# Mutating a helical minibinder against a Patescibacteria macro domain

The most distinctive residue at this site is an asparagine in a target helix, whose backbone made a hydrogen bond directly to the starting binder's backbone. The target is a macro domain-containing protein from the Patescibacteria group, possibly just one domain of it, and the binder is a 64-residue minibinder.

Target sequence: MKLSLGDITQISADAIVNAANTKLQHGGGVAAAIVRAGGEIIQEEGDDTGWCDIGKAVVTGAGKLPAKCVIHVPTIDYTTGKKANLTDIKKGVLAALEIAKNTGCKSVAFPLLGAGVVGLPINEVANAMKEAADSTPEIDSILVVRSQQDYDFVKNHF

Starting binder: SLEESREKYDISLGMLTAYMARFREDVARGILSEEEKEYKRSQIKVLRRMLLRWAKRIEEEERQ

Predicted starting complex, target first:
Amino acid sequence: MKLSLGDITQISADAIVNAANTKLQHGGGVAAAIVRAGGEIIQEEGDDTGWCDIGKAVVTGAGKLPAKCVIHVPTIDYTTGKKANLTDIKKGVLAALEIAKNTGCKSVAFPLLGAGVVGLPINEVANAMKEAADSTPEIDSILVVRSQQDYDFVKNHF
Amino acid sequence: SLEESREKYDISLGMLTAYMARFREDVARGILSEEEKEYKRSQIKVLRRMLLRWAKRIEEEERQ
């Protein structure tokens, strides 16, 4: 897994991963940025799906994003208050890579899954995601970090 | 535009076709649990909806 500083909505990859909630209602953080950049079609396709469990993933189109698709990985369930732990994050990364592989994607860009509202330590998240992604070496996996501060911290522990 | 919609249709068709081919291969190998089969059928349903949405969009744009 490679580390990159930037805006995940502007990176070129076959698939872009969204830090979703289980209802696929993209109202804040990375999810809102993805819908804003890619267009409302991403939310509409999420509404057609309706639900995705923590530890699983679901695909939608990418709208205007520079990708073939968006893969939604839920990290929080607002109906129960359940938040993903590191094991759930690893399962979500593996589920996203399975979809990418089975749909013919060769590259996948990830945000820090579980670093936002869920509040997991970003170095632990980054290393859990790296461990999961490195088990699928046929996919070129890119961890995209938004801020220089977070990037430098992750890089020192990656 | 019609050209953009056809491109999106082709991408969606490619993803659906690849996913279904892998699913059929996995079923033939007997490596999927019933839960795994149901999960993959759910993904195929989503990919089919994506494709049908673009097919409908192309149809509408061709009438204009």

All structures and effects here were computed, with outcomes drawn from an assessment of each predicted interface rather than from measurement.

That asparagine is target N102. The binder's first helix ran past it and T103 toward K68 and C69, while the second crossed the target's V58–T60 strand and reached the helix carrying E45 and D48. Each trial mutated the current lead, initially the starting binder, and was compared with it.

## Trial 1: M50F/E59A

The M50F/E59A change was predicted to be neutral for binding. M50, in the binder's second helix, had rested against target T60 and G61, and the phenylalanine kept T60 while trading G61 for E45. Binder position 59 made no steady contact in either form. Small gains and losses elsewhere may have cancelled out, and the lead stayed as it was.

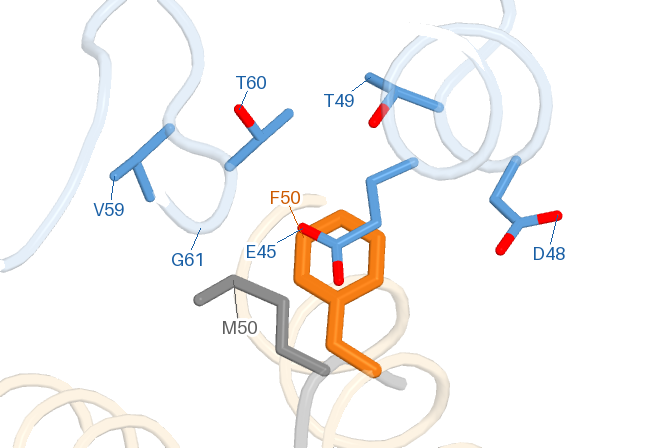
M50F near target E45, T60 and G61, with the old side chain in gray, the new one in orange and target residues in blue. Dashes in these pictures mark polar contacts in a single prediction; some don't hold up in repeat predictions, and the text doesn't count them.

## Trial 2: M50Y

For the M50Y variant, the modelled interface bound worse. The tyrosine touched target E45 and G61 but gave up T60, which phenylalanine had retained. A flexible methionine may follow this surface more easily than a rigid ring with a polar tip, so M50 was kept.

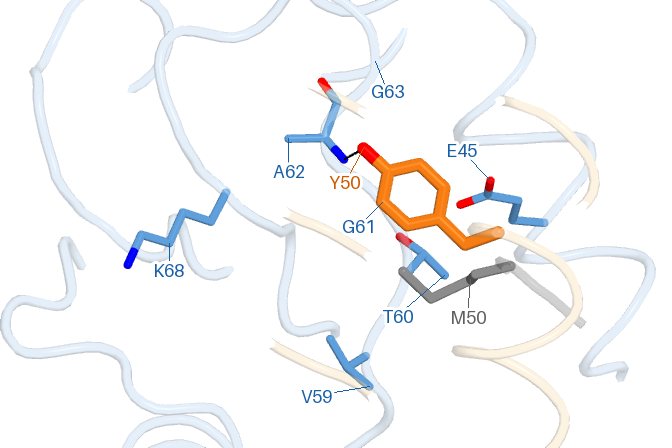
M50Y beside target E45, T60 and G61.

## Trial 3: Q43G

The Q43G variant's predicted affinity sank below that of the current lead. The glutamine, in the second helix, had leaned on target V58, whereas glycine made no steady contact. Lost packing is a likely reason, perhaps compounded by glycine's tendency to loosen a helix.

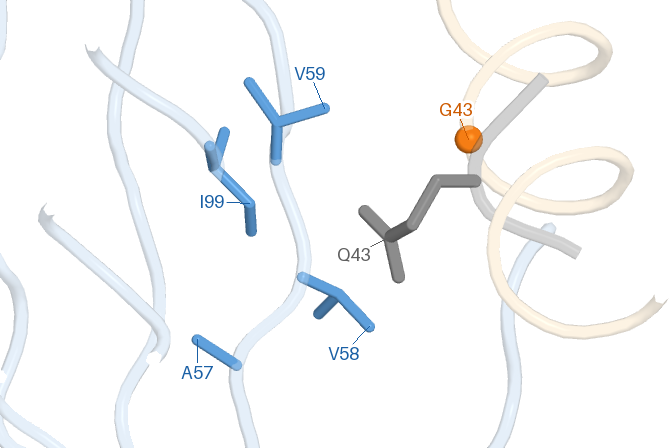
Q43G opposite target A57, V58, V59 and I99.

## Trial 4: A18E/Y19W

The A18E/Y19W variant's computed affinity for the target decreased. Both first-helix residues actually reached further: E18 added target N102 to alanine's T103 contact, and W19 added I99 while preserving the tyrosine's contacts and backbone hydrogen bond. Binder R53 lost touch with target I41, but the contacts offered no clear explanation, and the pair was dropped.

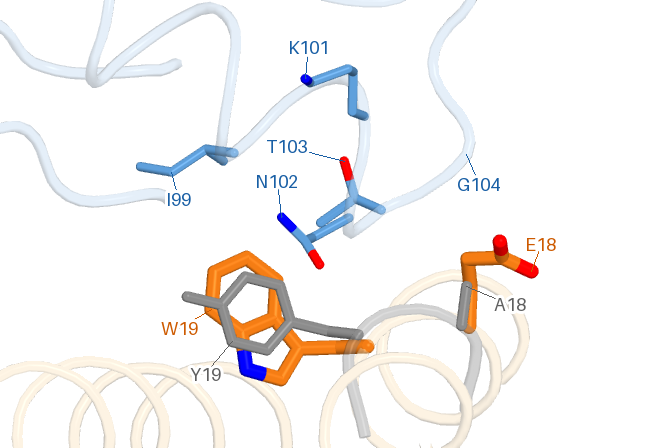
A18E and Y19W near target I99, N102 and T103.

## Trial 5: M15K/K40H

The M15K/K40H change was predicted to hurt binding badly, and the binder could no longer be placed reliably. In the current lead, first-helix M15 covered target C69 and T103, and second-helix K40 formed a salt bridge with target E98. Putting a charge into a nonpolar contact could be costly, as could replacing a charge partner with a shorter, mostly neutral histidine.

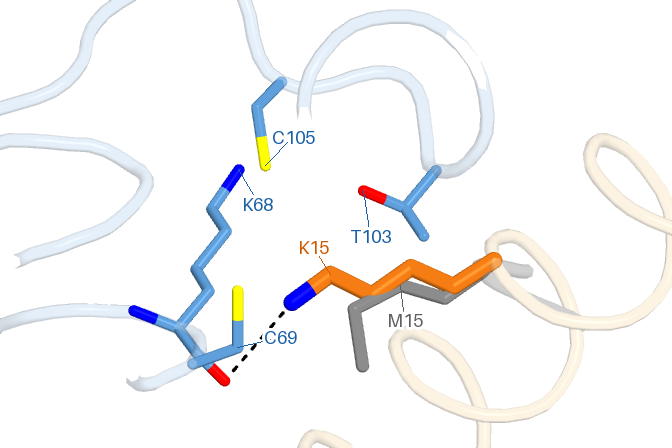
M15K near target K68, C69 and T103.

## Trial 6: I11L/M15N

For the I11L/M15N variant, the predicted interface was far worse, again with no dependable binding arrangement. Binder I11 had lain against target K68, one helical turn from M15. Since isoleucine to leucine is fairly conservative, I suspect the short, polar asparagine was a poor cover for target C69 and T103, although neither mutation was tested alone.

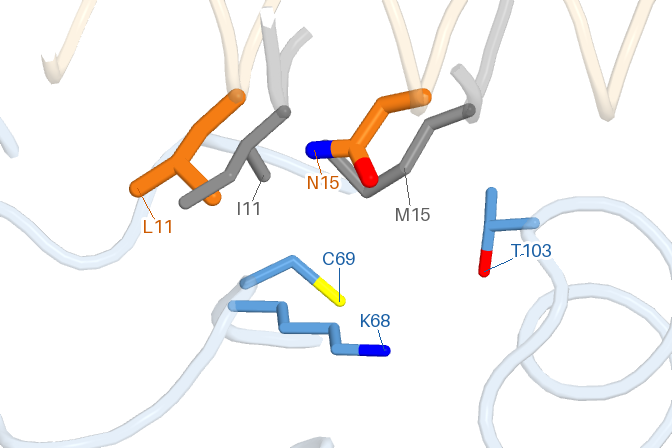
I11L and M15N facing target K68, C69 and T103.

## Trial 7: R22K

The R22K variant's modelled affinity rose above that of the current lead, and it became the new lead. Lysine lay against target N102 from the first helix, just as arginine had. The differences appeared elsewhere: binder E35 gained a salt bridge with target K56, and binder D26 no longer sat close to the like-charged target E98. The benefit may therefore have come from a small repositioning that improved the electrostatics.

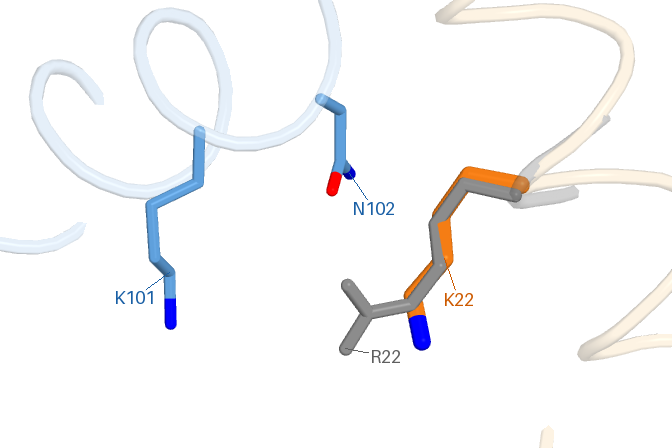
R22K next to target K101 and N102.

## Trial 8: Y19F

The Y19F variant's predicted affinity for the target decreased. Phenylalanine preserved both the backbone hydrogen bond and the packing with target N102, but lost T103. Binder Q43 also lost a hydrogen bond that it made to the target A57 backbone in the current lead. Only a hydroxyl had been removed, which suggests that it helped seat the ring, and Y19 stayed.

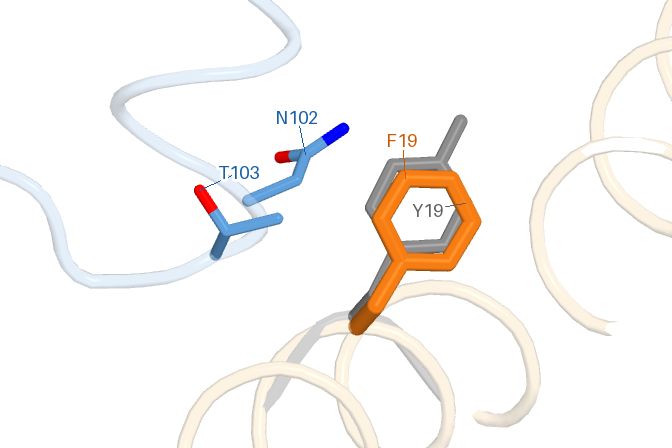
Y19F beside target N102 and T103.

## Trial 9: K22L

The K22L change hurt predicted binding. Leucine still touched target N102, while binder Q43 switched its hydrogen bond from the target A57 backbone to that of V59, and binder V46 left target T49. Arginine, lysine and leucine had all reached N102, so that contact alone could not explain the preference for lysine.

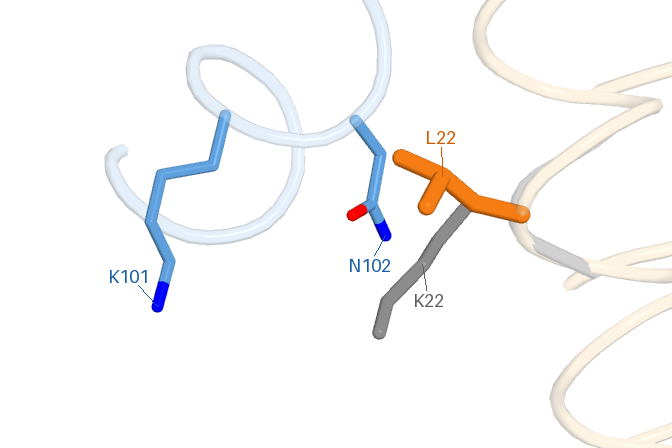
K22L alongside target K101 and N102.

## Trial 10: A18V/Y39R

For the A18V/Y39R variant, the computed interface bound worse. Valine touched target T103 as alanine had. In the second helix, Y39 had lain along target K56 and hydrogen-bonded to the A57 backbone, and arginine replaced those contacts with a positive charge close to K56. The salt bridge from binder E35 to K56 also disappeared. Repulsion is a plausible cause, though the valine may have contributed.

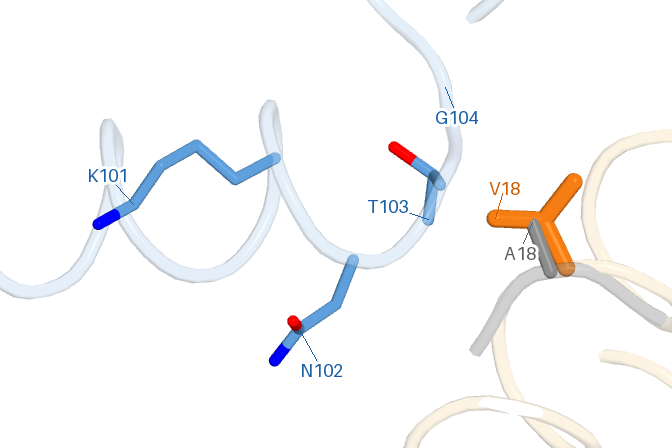
A18V near target N102 and T103.

## Trial 11: Y19E/R53N

The Y19E/R53N variant's expected affinity fell far below that of the current lead, and its position on the target was too uncertain to interpret. The pair removed the ring covering target N102 and T103. It also removed a second-helix arginine that touched target I41 and E45 and formed salt bridges with E44, E45 and D48. With separate parts of the interface altered together, the loss could not be assigned to either.

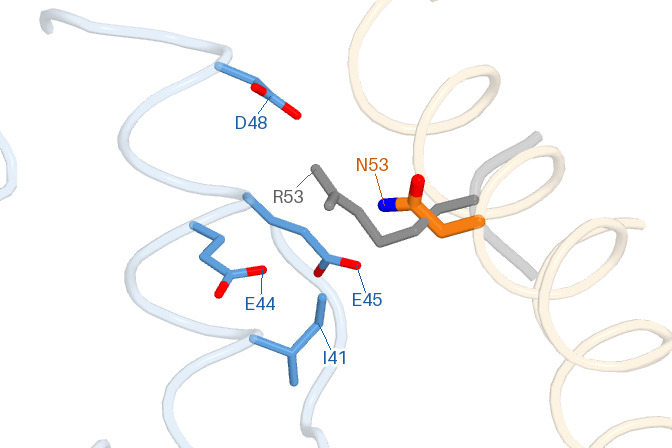
R53N near target I41, E44, E45 and D48.

## Trial 12: Y39D/Q43I

The Y39D/Q43I variant's predicted affinity for the target increased, making it the current lead. Aspartate stayed against target K56 and formed a salt bridge with it, where arginine had brought a like charge. Isoleucine kept the glutamine's contact with target V58 and added I99, a good chemical match for a branched hydrocarbon.

Both residues gave up hydrogen bonds to the target A57 backbone, so those were apparently dispensable. Elsewhere, binder Y19 gained packing and a hydrogen bond with target E98, and binder V46 reached target V59. The credit belongs to the pair, since neither mutation was isolated.

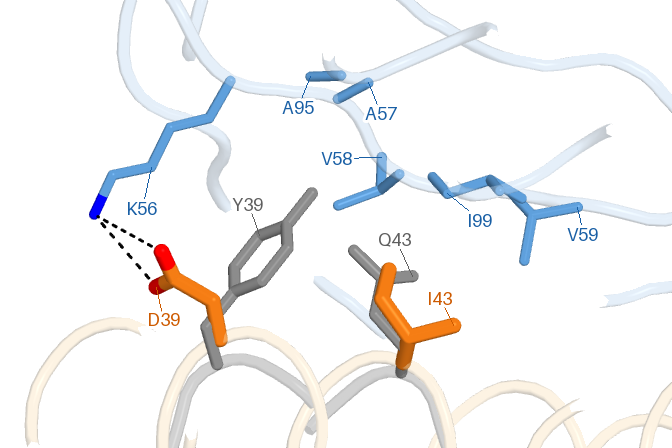
Y39D and Q43I facing target K56, A57, V58 and I99.

## Trial 13: A18N/R53H

The A18N/R53H change was predicted to hurt binding. Asparagine kept the contact with target T103 and added a hydrogen bond to its backbone. Histidine only grazed target I41 and made none of the arginine's salt bridges. Those losses may have mattered here, but a polar group at position 18 could also have cost more in lost hydration than its new bond repaid.

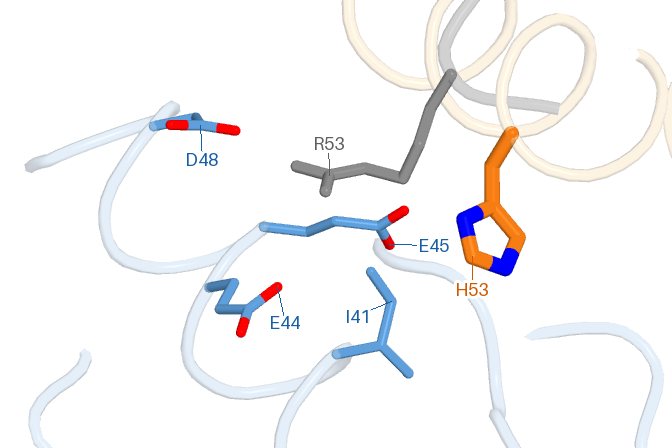
R53H opposite target I41, E44, E45 and D48.

## Trial 14: K8Q/I43Y

For the K8Q/I43Y variant, the modelled interface was far worse, and no trustworthy placement emerged. K8, early in the first helix, had hydrogen-bonded to the target G63 backbone, while binder I43 fitted against target V58 and I99. Tyrosine may simply have been too bulky for that space, though an effect from losing the lysine cannot be excluded.

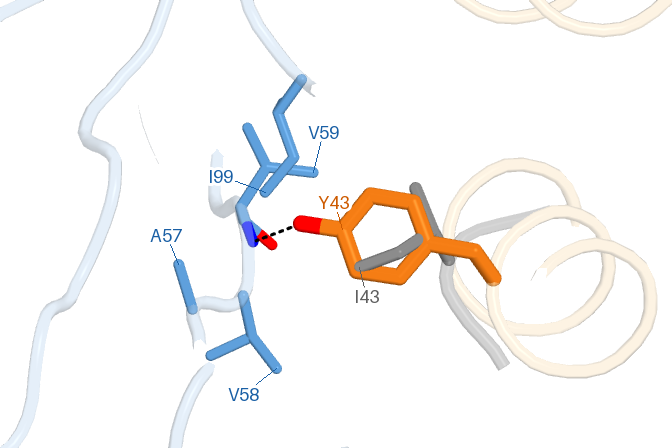
I43Y near target V58, V59 and I99.

## Trial 15: Y19N/K22R

The Y19N/K22R variant's predicted affinity sank well below that of the current lead. N19 retained the backbone hydrogen bond and contact with target N102, but lost E98 and T103. The restored arginine still touched N102 and now sat near the positively charged target K101. Both mutations could have hurt, and the backbone bond was apparently not enough to compensate.

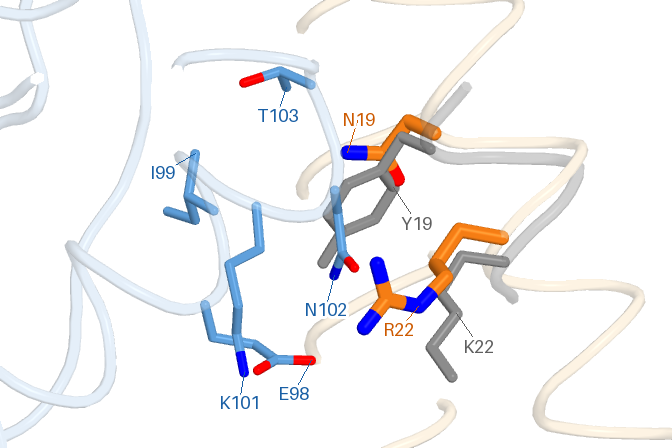
Y19N and K22R around target E98, K101, N102 and T103.

## Trial 16: Y19K/V46N

The Y19K/V46N variant's computed affinity for the target decreased sharply. Lysine kept the contacts with target N102 and T103 but lost those with E98, despite its complementary charge. In the second helix, asparagine replaced valine's packing against target T49 and V59 with hydrogen bonds to T49 and the V59 backbone. Those bonds may have been a poor exchange for the lost nonpolar surface and the tyrosine's link to E98.

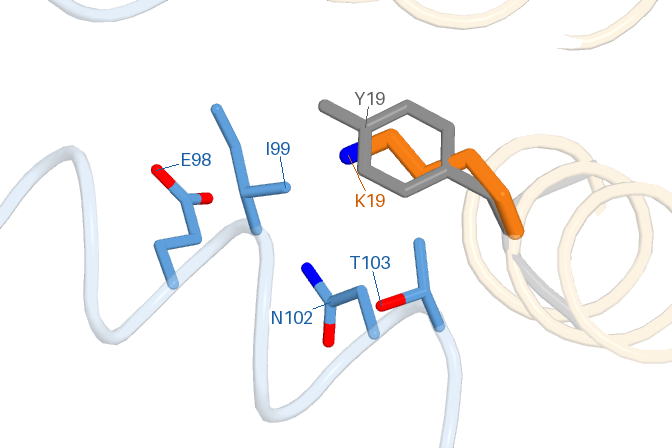
Y19K near target E98, N102 and T103.

## Trial 17: V46G/R53H

The V46G/R53H change helped predicted binding and was carried forward. Glycine left target T49 and only brushed V59, while histidine settled against target I41 without the arginine's salt bridges. Binder I43 lost target V58, but other binder residues gained: M15 reached target K68, L47 reached target T103, and R49 hydrogen-bonded to target T49.

Removing the valine side chain may have let the helices settle into a better fit. R53H had fared worse alongside A18N on the same lead, so its partner mutation mattered. The result did not show that histidine itself was an improvement, only that those salt bridges were not essential in the model.

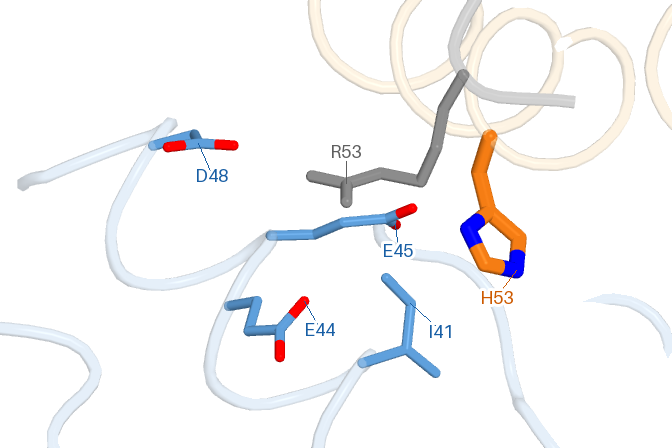
R53H near target I41, E44, E45 and D48.

## Trial 18: A18Y/M50V

For the A18Y/M50V variant, the predicted interface bound worse. Y18 added target N102 to the T103 contact, and binder I43 regained target V58. The shorter V50 kept target T60 and G61 but could not reach C69, which methionine touched in the current lead. Lost reach or crowding at position 18 could explain the decline, and neither mutation was kept.

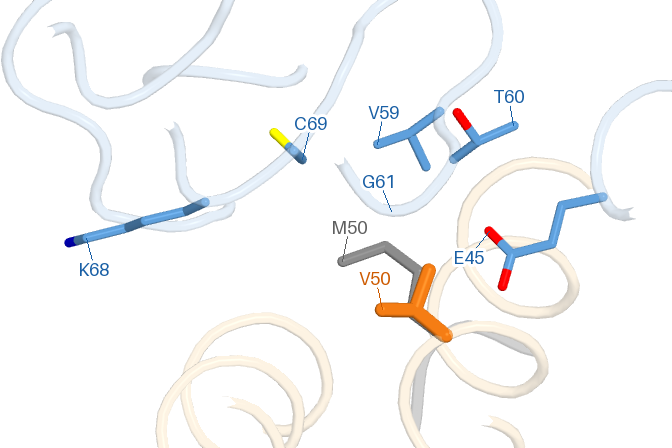
M50V beside target T60, G61 and C69.

## The final design and what the target wants

The best design came from trial 17 and carried R22K/Y39D/Q43I/V46G/R53H. Its predicted binding was far better than that of the starting binder, and its interface was modelled with confidence.

Final binder: SLEESREKYDISLGMLTAYMAKFREDVARGILSEEEKEDKRSIIKGLRRMLLHWAKRIEEEERQ

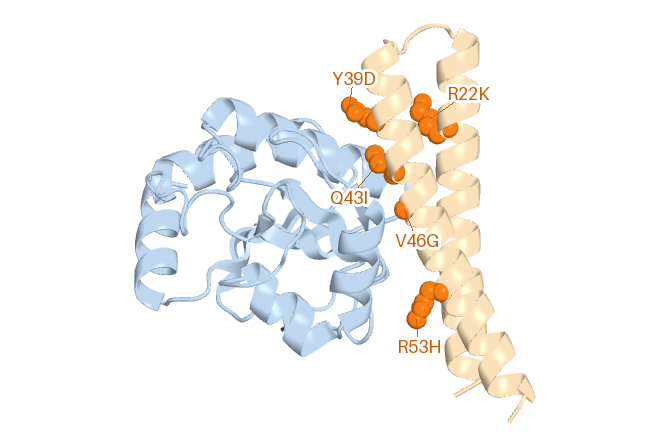
The final complex, with the target in pale blue, the binder in pale orange and side chains that differ from the start as orange spheres.

On the binder's first helix, the predictions favor tyrosine at 19, spanning target E98, N102 and T103, with lysine at 22. They also favor methionine at 15 over target K68, C69 and T103, and a small alanine at 18, although those positions were only changed in pairs.

On the second helix, they favor acidic residues at 35 and 39 facing target K56, a medium-sized hydrophobe at 43 against I99, and a long, flexible one at 50 across T60, G61 and C69. Glycine at 46 with histidine at 53 was favored as a combination. Binder K40 paired with target E98, L47 lay against target V59 and T103, and R49 hydrogen-bonded to target T49 and the D48 backbone, but none was tested alone.

The predictions argue against a positive charge facing target K56, polar replacements at binder positions 15 and 19, larger residues at 18, and either glycine or tyrosine at 43. They also caution against choosing a mutation just because it adds a contact or hydrogen bond, since several variants did so and were still predicted to bind less well.